Engineer: How does a nanobody grip a site that mixes greasy side chains, acidic groups and strand backbone? The target is elongation factor 1-beta from Thermoplasmata, possibly just one domain of it.

Target sequence: MAEIYSVYELFPDGDSADVATIAAAVAKAVPAGVEVKKTEVREHVFGLKKVYAEFLLNADDEMIGSKLEDALSGIEGVGSIECVSSTNV

Starting nanobody: QVQLVESGGGLVQPGGSLRLSCVDSRSIIRLYETNWYRQAPGKERELVAALLRSGVTAYADSVKGRFTISRDNAKNTVYLQMRDLKPEDTAVYYCNLESRNEDAPNPWGQGTQVTVSS

Computed backbone of the complex, before any changes:
């Protein structure tokens, strides 16, 4: 089994987006083959907040990375996502 | 690999206005958070304004209400509109693309000098 450990940051689409609700939605949003290892609300800059999340991906599916990104981008209130790192494990 | 060029600085009296420009030659500015920093002599570089990829903006308390960051994707340009300038705003101003991806380069440009003096 090929495994990838990926770290993402999810940014709300506006000041009124509920970052805690976004964080809570991560586990429900991930596709099959993705395990959520950590989610946490973090400070970004000037009081803006973001969701930091760590995932373990089953890379036997060549499309698992794009499936994860599509799922995270689809969470209500997410304005953008950023891949921080992606490492074979 | 992105080279940003800052311009629009100059000498201005207190209460005056300037608009700084940050031009990206590779047409990718919309793909990044773009931030303005400033550095006065003998001080550390400080963040003054952020424009997130989503379009959300945020400002340091010292410039809030006086500075406005904006983006023109067609011109590959980010602006910092500065109003009601004060002597303490005197600094070299830099823009930078912020990537959270470990593999993306994040080089500084030369900056543009803003001097607020009577």
């Amino acid at each position: 089994m090929a495994e990838i450990y990926s770290v993402y940051e999810l940014f709300p689409d506006g000041d009124s987006a509920d970052v805690a609700t976004i964080a809570a939605a991560v586990a429900k949003a991930v596709p099959a083959g993705v395990e959520v290892k950590k989610t946490e609300v973090r400070e970004h800059v000037f009081g803006l907040k973001k969701v930091y999340a760590e995932f373990l991906l089953n890379a036997d599916d060549e499309m698992i990375g794009s499936k994860l990104e599509d799922a995270l981008s689809g969470i209500e209130g997410v304005g953008s996502i950023e891949c921080v790192s992606s490492t074979n494990v | 690999q992105v080279q940003l060029v800052e311009s629009g600085g100059g000498l201005v009296q207190p209460g005056g206005s300037l608009r700084l420009s940050c031009v990206d030659s590779r047409s990718i500015i919309r793909l990044y958070e773009t931030n303005w920093y400033r550095q006065a002599p003998g001080k550390e570089r400080e963040l003054v304004a952020a424009l997130l990829r989503s379009g959300v903006t945020a400002y340091a308390d010292s410039v809030k209400g006086r500075f406005t960051i904006s983006r023109d994707n067609a011109k590959n340009t980010v602006y910092l509109q500065m109003r009601d300038l004060k002597p303490e705003d005197t600094a070299v101003y830099y823009c930078n693309l912020e990537s959270r991806n470990e593999d993306a380069p994040n080089p500084w440009g030369q900056g543009t000098q803003v001097t607020v003096s009577s």

Analyst: It has to cover the nonpolar groups while finding partners for any polar ones it buries. Here the target offers F11, V45, F46 and L48 for packing, and E9, H44, E82 and the backbone from I81 to V84 for hydrogen bonding. All the structures and outcomes here are computational estimates, not measurements. Numbering is sequential along each chain, with no antibody scheme. The starting nanobody is our first reference, the best design so far.

Engineer: Would it bind better or worse after E33L and N101A?

Analyst: Far worse, by prediction. In the reference, E33 in CDR1 hydrogen bonds to target H44, and N101 in CDR3 to the backbone of target C83. Neither new side chain can hydrogen bond, which may be why no reliable complex emerges.

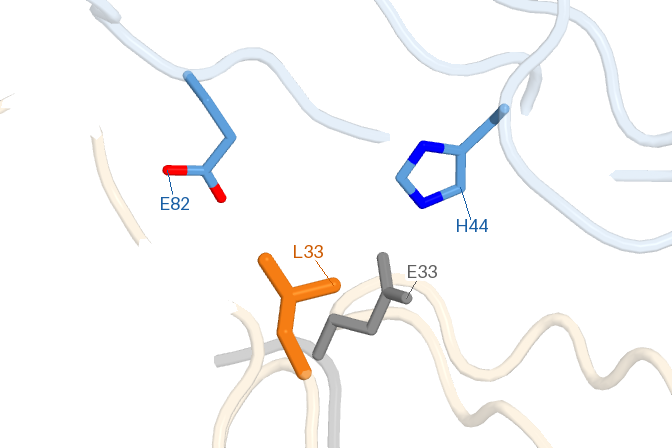
E33L near target H44 and E82, with the old side chain gray, the new one orange and target residues blue. Throughout, dashed lines are the polar contacts of just the one model drawn; a bond that most other predictions lack is treated as absent in the text.

Engineer: What happens to affinity with L52Y, R53S, Y59F and R100K?

Analyst: Predicted affinity falls sharply. In CDR2, L52 rests on target L48 and R53 bonds to the backbone of target I81, while Y59 only grazes the target. In CDR3, R100 forms a salt bridge with target E9. The new design has no dependable pose, and the four effects can't be separated.

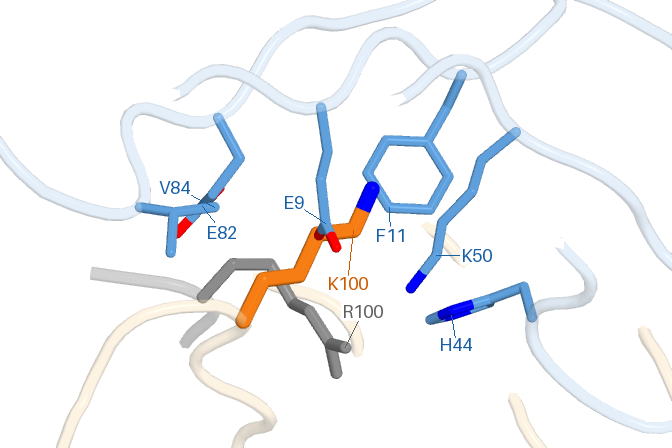
R100K, overlaid on the reference pose, with target E9, F11, K50 and E82.

Engineer: After L52Y and S99K, how well does it bind?

Analyst: Probably much less well, and its predicted placement is uncertain. Tyrosine may be too bulky where leucine meets target L48. But S99, which just brushes target E82, also becomes a long, charged residue, so either could be responsible.

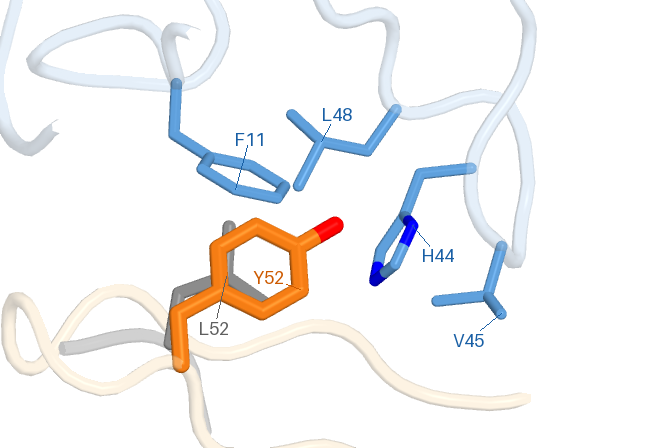
L52Y beside target F11, H44, V45 and L48.

Engineer: Would S54D, V56I, S99R and R100H be a step backward?

Analyst: Yes, a large predicted one, with no trustworthy pose. Binder S54 sits against target G79, and V56 against target G14 and L48, so added charge or bulk may fit poorly. Histidine is also unlikely to reproduce arginine's salt bridge to target E9.

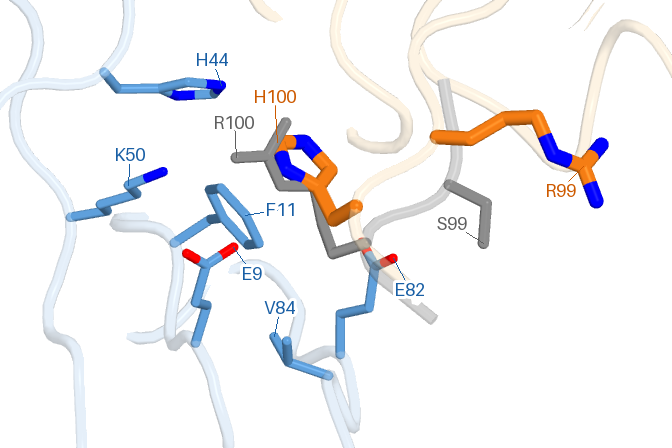
R100H and S99R with target E9, F11, H44 and E82.

Engineer: Does it bind better or worse with L52I and R100S?

Analyst: Better in the prediction, and this becomes the reference. I52 keeps target L48 and adds target F11. S100 trades the salt bridge for a hydrogen bond to target E9 and keeps the backbone bond to target E82. Arginine lay on F11 and near the like charge of target K50, so serine may free space and ease repulsion. Binder S54 also gains a bond to the backbone of target P12. Neither substitution can take sole credit.

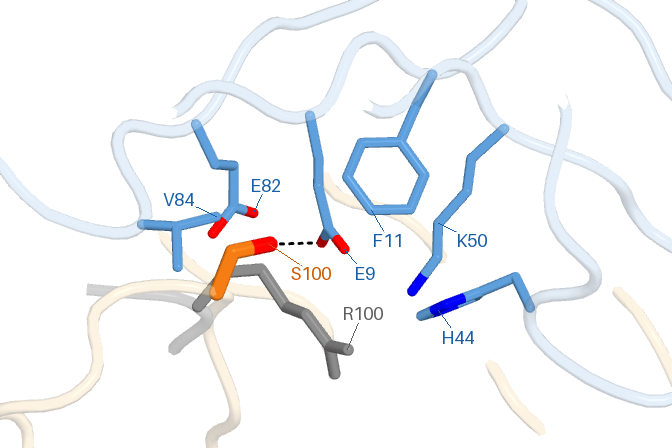
R100S among target E9, F11, K50, E82 and V84.

Engineer: What does R53P do to affinity?

Analyst: Predicted affinity falls. R53 now only skims target S80 and I81, and proline skims S80, so little changes directly. However, binder S54 loses its bond to target P12, and binder E102 its packing on target V84. Proline's constrained backbone may reshape CDR2.

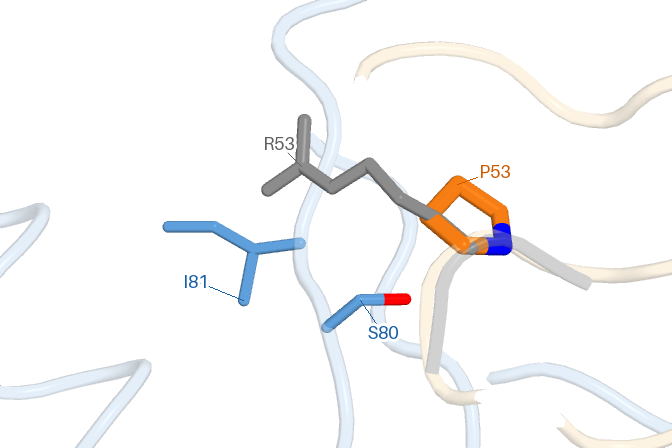
R53P next to target S80 and I81.

Engineer: How well does it bind after A50S, S54A, Y59R and S100H?

Analyst: Probably far less well, with no convincing complex predicted. Binder A50 and Y59 make only glancing contact, with target V45 and F46 respectively. The other two substitutions remove the hydroxyls of serines that bond to target P12 and E9, a plausible but unisolated cause.

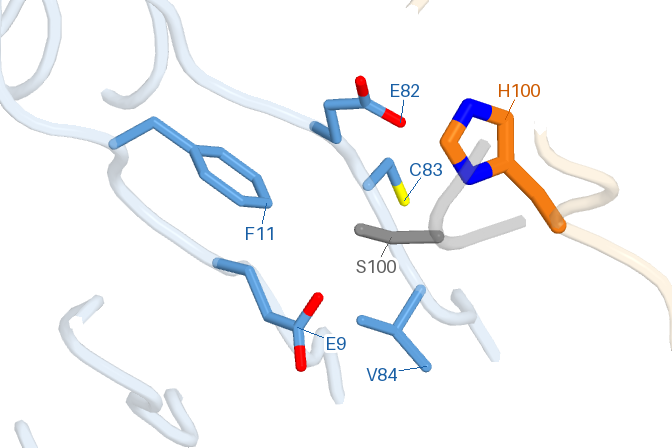
S100H, overlaid on the reference pose, with target E9, F11, E82 and V84.

Engineer: Is E102R a step backward?

Analyst: Yes, modelled binding worsens. Glutamate at this CDR3 position lies against target V84, whereas arginine finds no stable contact, and binder S100 loses its backbone bond to target E82. An acidic target evidently doesn't reward positive charge everywhere.

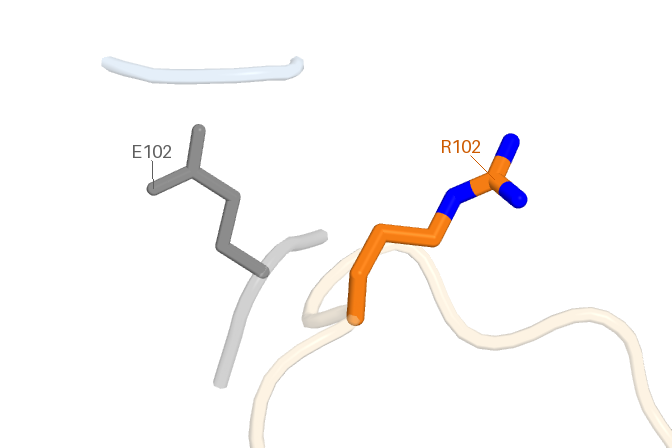
E102R, with the earlier binder overlaid on the new pose and no target residue close enough to draw.

Engineer: Would the nanobody hold on more or less tightly after S54T and A58G?

Analyst: Less tightly, by prediction. T54 still meets target G79 but loses the bond to target P12, perhaps because its methyl reorients the hydroxyl. G58 gives up most of alanine's contact with target F46, although binder A50 moves against that ring. Binder V56 also leaves target D13.

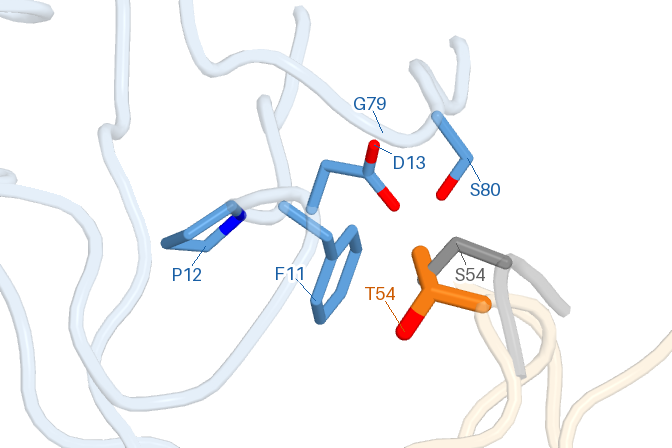
S54T near target P12, D13, G79 and S80.

Engineer: What happens to affinity when T34S is introduced?

Analyst: Computed affinity rises, making this the reference. Neither threonine nor serine at this CDR1 position touches the target consistently. Binder N101 regains its bond to the backbone of target C83, so the smaller residue may help CDR3 settle indirectly.

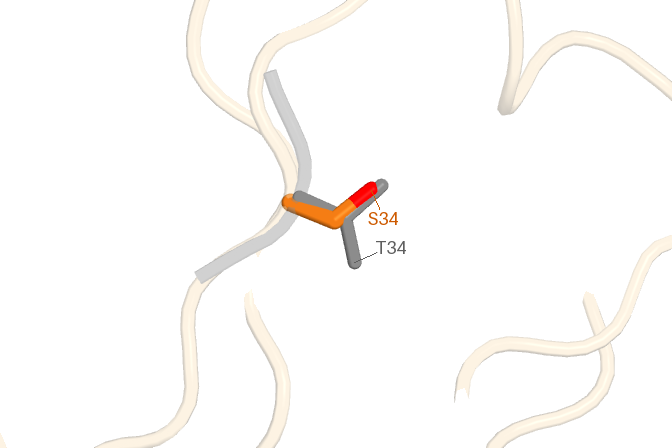
T34S, with no target residue close enough to draw.

Engineer: After E33D and S99D, how well does it bind?

Analyst: Probably much less well, with no reliable pose computed. Aspartate keeps the charge at binder position 33 but may be too short to reach target H44. D99 also puts an acid where serine brushes target E82, inviting repulsion.

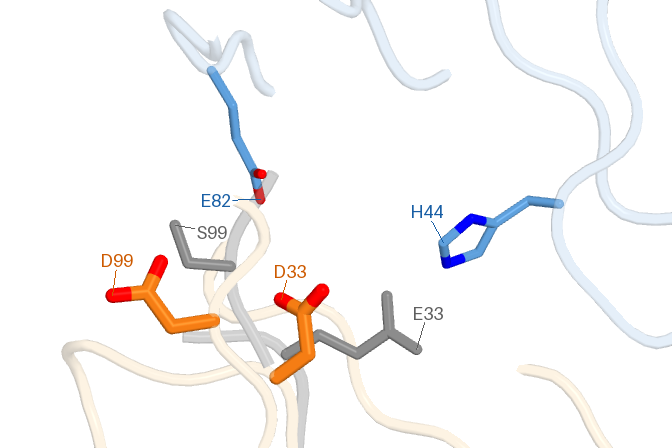
E33D and S99D with target H44 and E82.

Engineer: Would N101I set the binder back?

Analyst: Yes, predicted binding worsens greatly. Asparagine's amide bonds to the backbone of target C83, which isoleucine merely grazes. Binder E102 also loses its backbone-to-backbone bond with target V84. This lone substitution suggests that N101 helps hold CDR3 along the target strand.

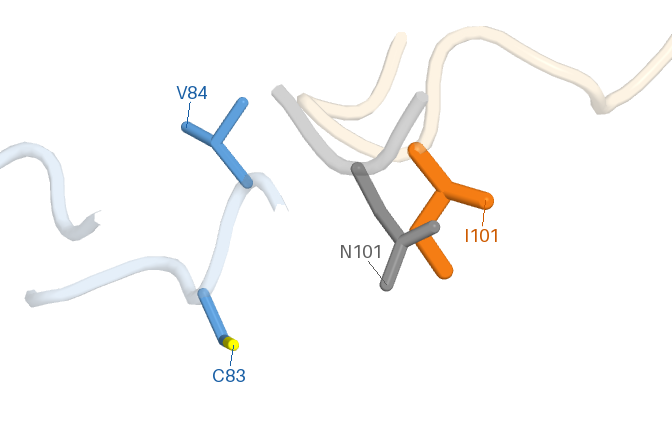
N101I beside target C83 and V84.

Engineer: Better or worse after S54G and A58L?

Analyst: Far worse, the prediction says, and the pose is unresolved. Glycine removes the serine side chain near target P12 and G79. Leucine may overcrowd the spot where alanine meets target F46, even though both partners are nonpolar.

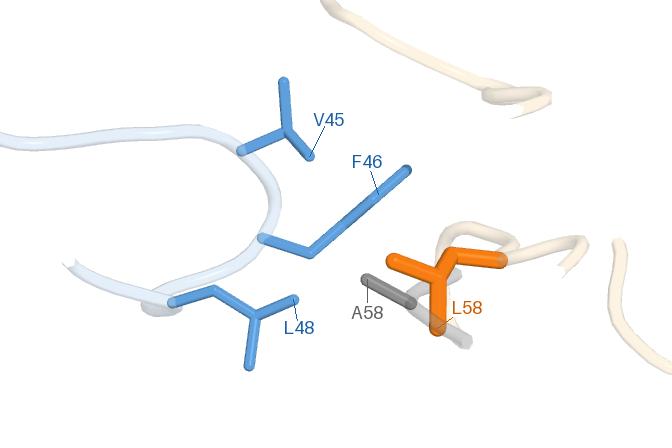
A58L near target V45, F46 and L48.

Engineer: How does affinity respond to E33D and N101D?

Analyst: It is predicted to fall steeply, with no credible pose. The reach toward target H44 shortens again. Aspartate also resembles asparagine in shape but lacks its donor group, which the bond to target C83 may need.

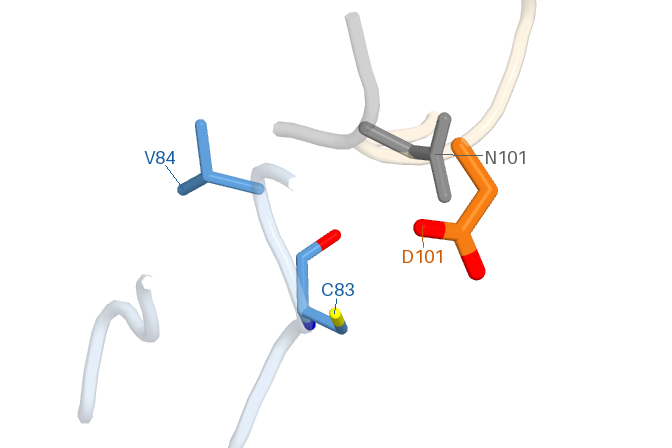
N101D, overlaid on the reference pose, with target C83 and V84.

Engineer: How well does it bind with E33P?

Analyst: Probably far less well, and no dependable complex is predicted. Proline can't replace glutamate's hydrogen bond to target H44 and may also distort CDR1. Binder position 33 is therefore sensitive by itself, though this doesn't separate the lost bond from backbone strain.

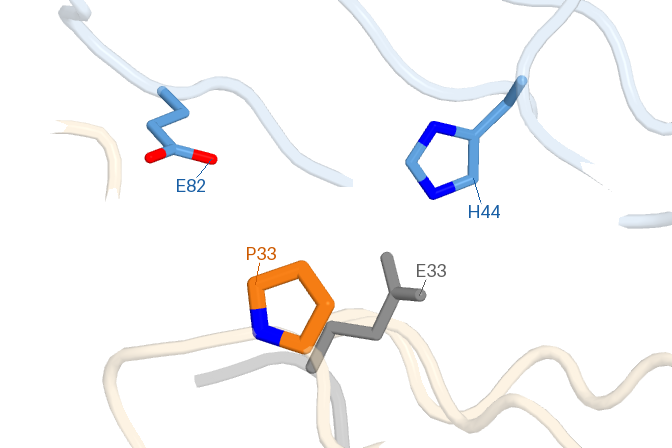
E33P near target H44 and E82.

Engineer: Would A50L, R53W, S100T and N101L be a step backward?

Analyst: Yes, a large one by prediction, without a reliable pose. Bulk arrives where binder A50 grazes target V45 and R53 lies on target E82. Threonine may disturb serine's bonds to target E9 and E82. Losing the amide that reaches target C83 could be enough, judging from N101I.

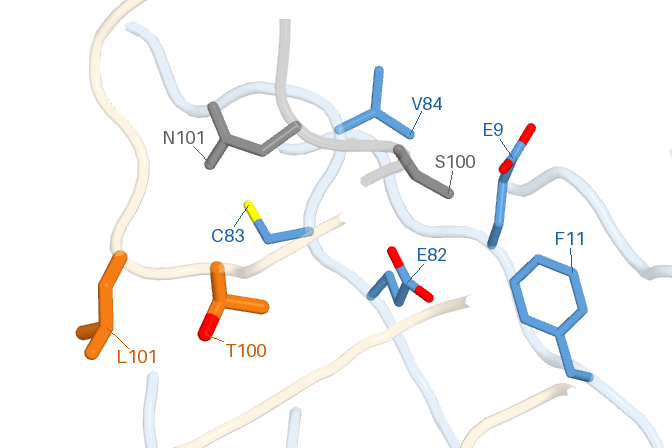
S100T and N101L, overlaid on the reference pose, with target E9, E82, C83 and V84.

Engineer: Would it bind better or worse after I52L, V56I, E102P and D103Y?

Analyst: Worse, in the model. L52 swaps target F11 for H44, I56 adds target P12, and position 103 stays clear of the target. P102 still touches target V84, but the backbone bond there disappears, plausibly because proline has no amide hydrogen. Binder N101 loses its bond to target C83 too. The extra packing apparently doesn't compensate.

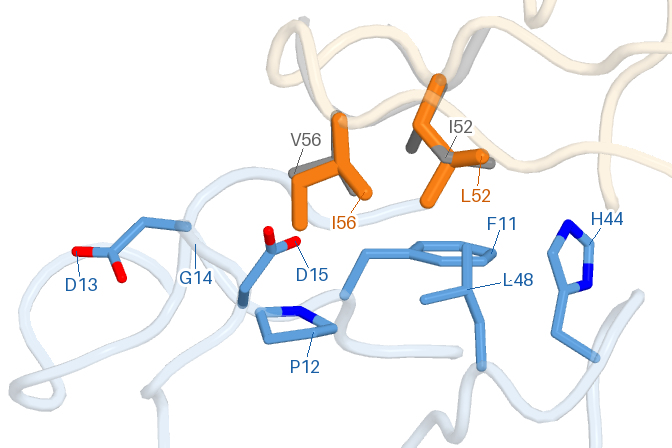
V56I and I52L with target F11, P12, D13, G14, H44 and L48.

Engineer: What happens to affinity with R53F?

Analyst: Predicted affinity drops sharply. Arginine lies against target E82, and phenylalanine touches both that residue and target F11. Despite some new CDR2 contacts, binder I52 loses F11, and binder S100 loses its bond to target E9 and its backbone bond to E82. The ring seems to displace more useful interactions and offers the acid no countercharge.

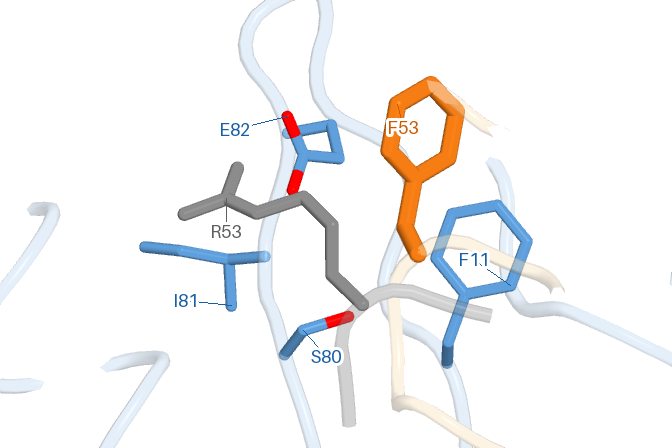
R53F among target F11, S80, I81 and E82.

Engineer: After I52L, A58G, E98Y and D103Y, how well does it bind?

Analyst: Probably better, by prediction, so this becomes the reference. L52 now spans target F11, H44 and L48. G58 makes only light contact, while binder A50 settles on target F46. Binder S99 takes over bonding to target E82 from S100, and binder S54 loses its bond to target P12. In CDR3, Y98 just grazes target H44 and Y103 has no lasting contact, but removing two acids may reduce repulsion from the acidic target. I52L, A58G and D103Y all appear in designs predicted to be weaker too, so only the combination earns credit.

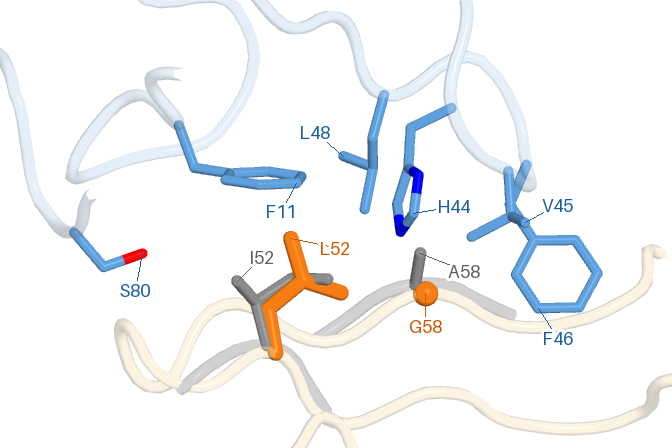
I52L and A58G with target F11, H44, V45, F46 and L48.

Engineer: Which design is best overall?

Analyst: That one. It is predicted to bind far better than the start, with a confidently modelled interface. It carries T34S, A58G, E98Y, R100S and D103Y, with position 52 back at leucine.

Final nanobody: QVQLVESGGGLVQPGGSLRLSCVDSRSIIRLYESNWYRQAPGKERELVAALLRSGVTGYADSVKGRFTISRDNAKNTVYLQMRDLKPEDTAVYYCNLYSSNEYAPNPWGQGTQVTVSS

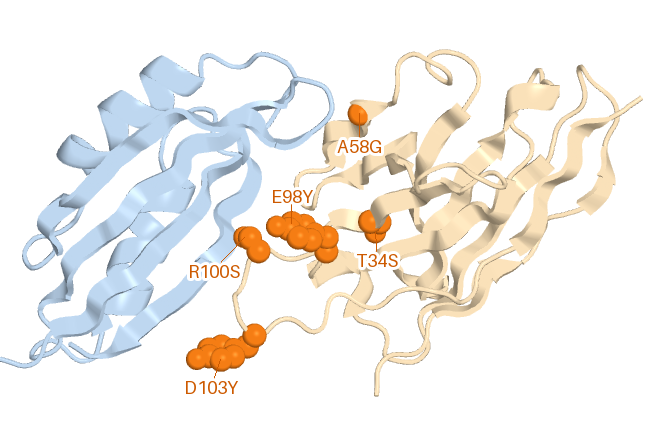
The whole final complex, with the target pale blue, the binder pale orange and side chains that differ from the start as orange spheres.

Engineer: So what does this target want from a binder?

Analyst: The predictions favor modest nonpolar side chains beside well-placed polar ones. Binder L47, A50 and A60 cover target F46, while V56 and a leucine or isoleucine at 52 cover target L48. Binder E33 meets target H44, and R53 bonds to the backbone of target I81 and pairs with target E82. In CDR3, serines at 99 and 100 serve target E82 and E9, while N101's amide and E102's backbone hold the strand at target C83 and V84. Away from direct contact, serine is favored over threonine at binder position 34.

The predictions argue against proline at binder positions 33 and 53, an aromatic ring at 53, a greasy replacement for N101, and arginine at 102. Less certainly, since the evidence comes from combined substitutions, they disfavor a shorter acid at 33, bulk at 52 or 58, charge at 99 and proline at 102. Above all, they discourage extra packing that costs hydrogen bonds between CDR3 and the target strand.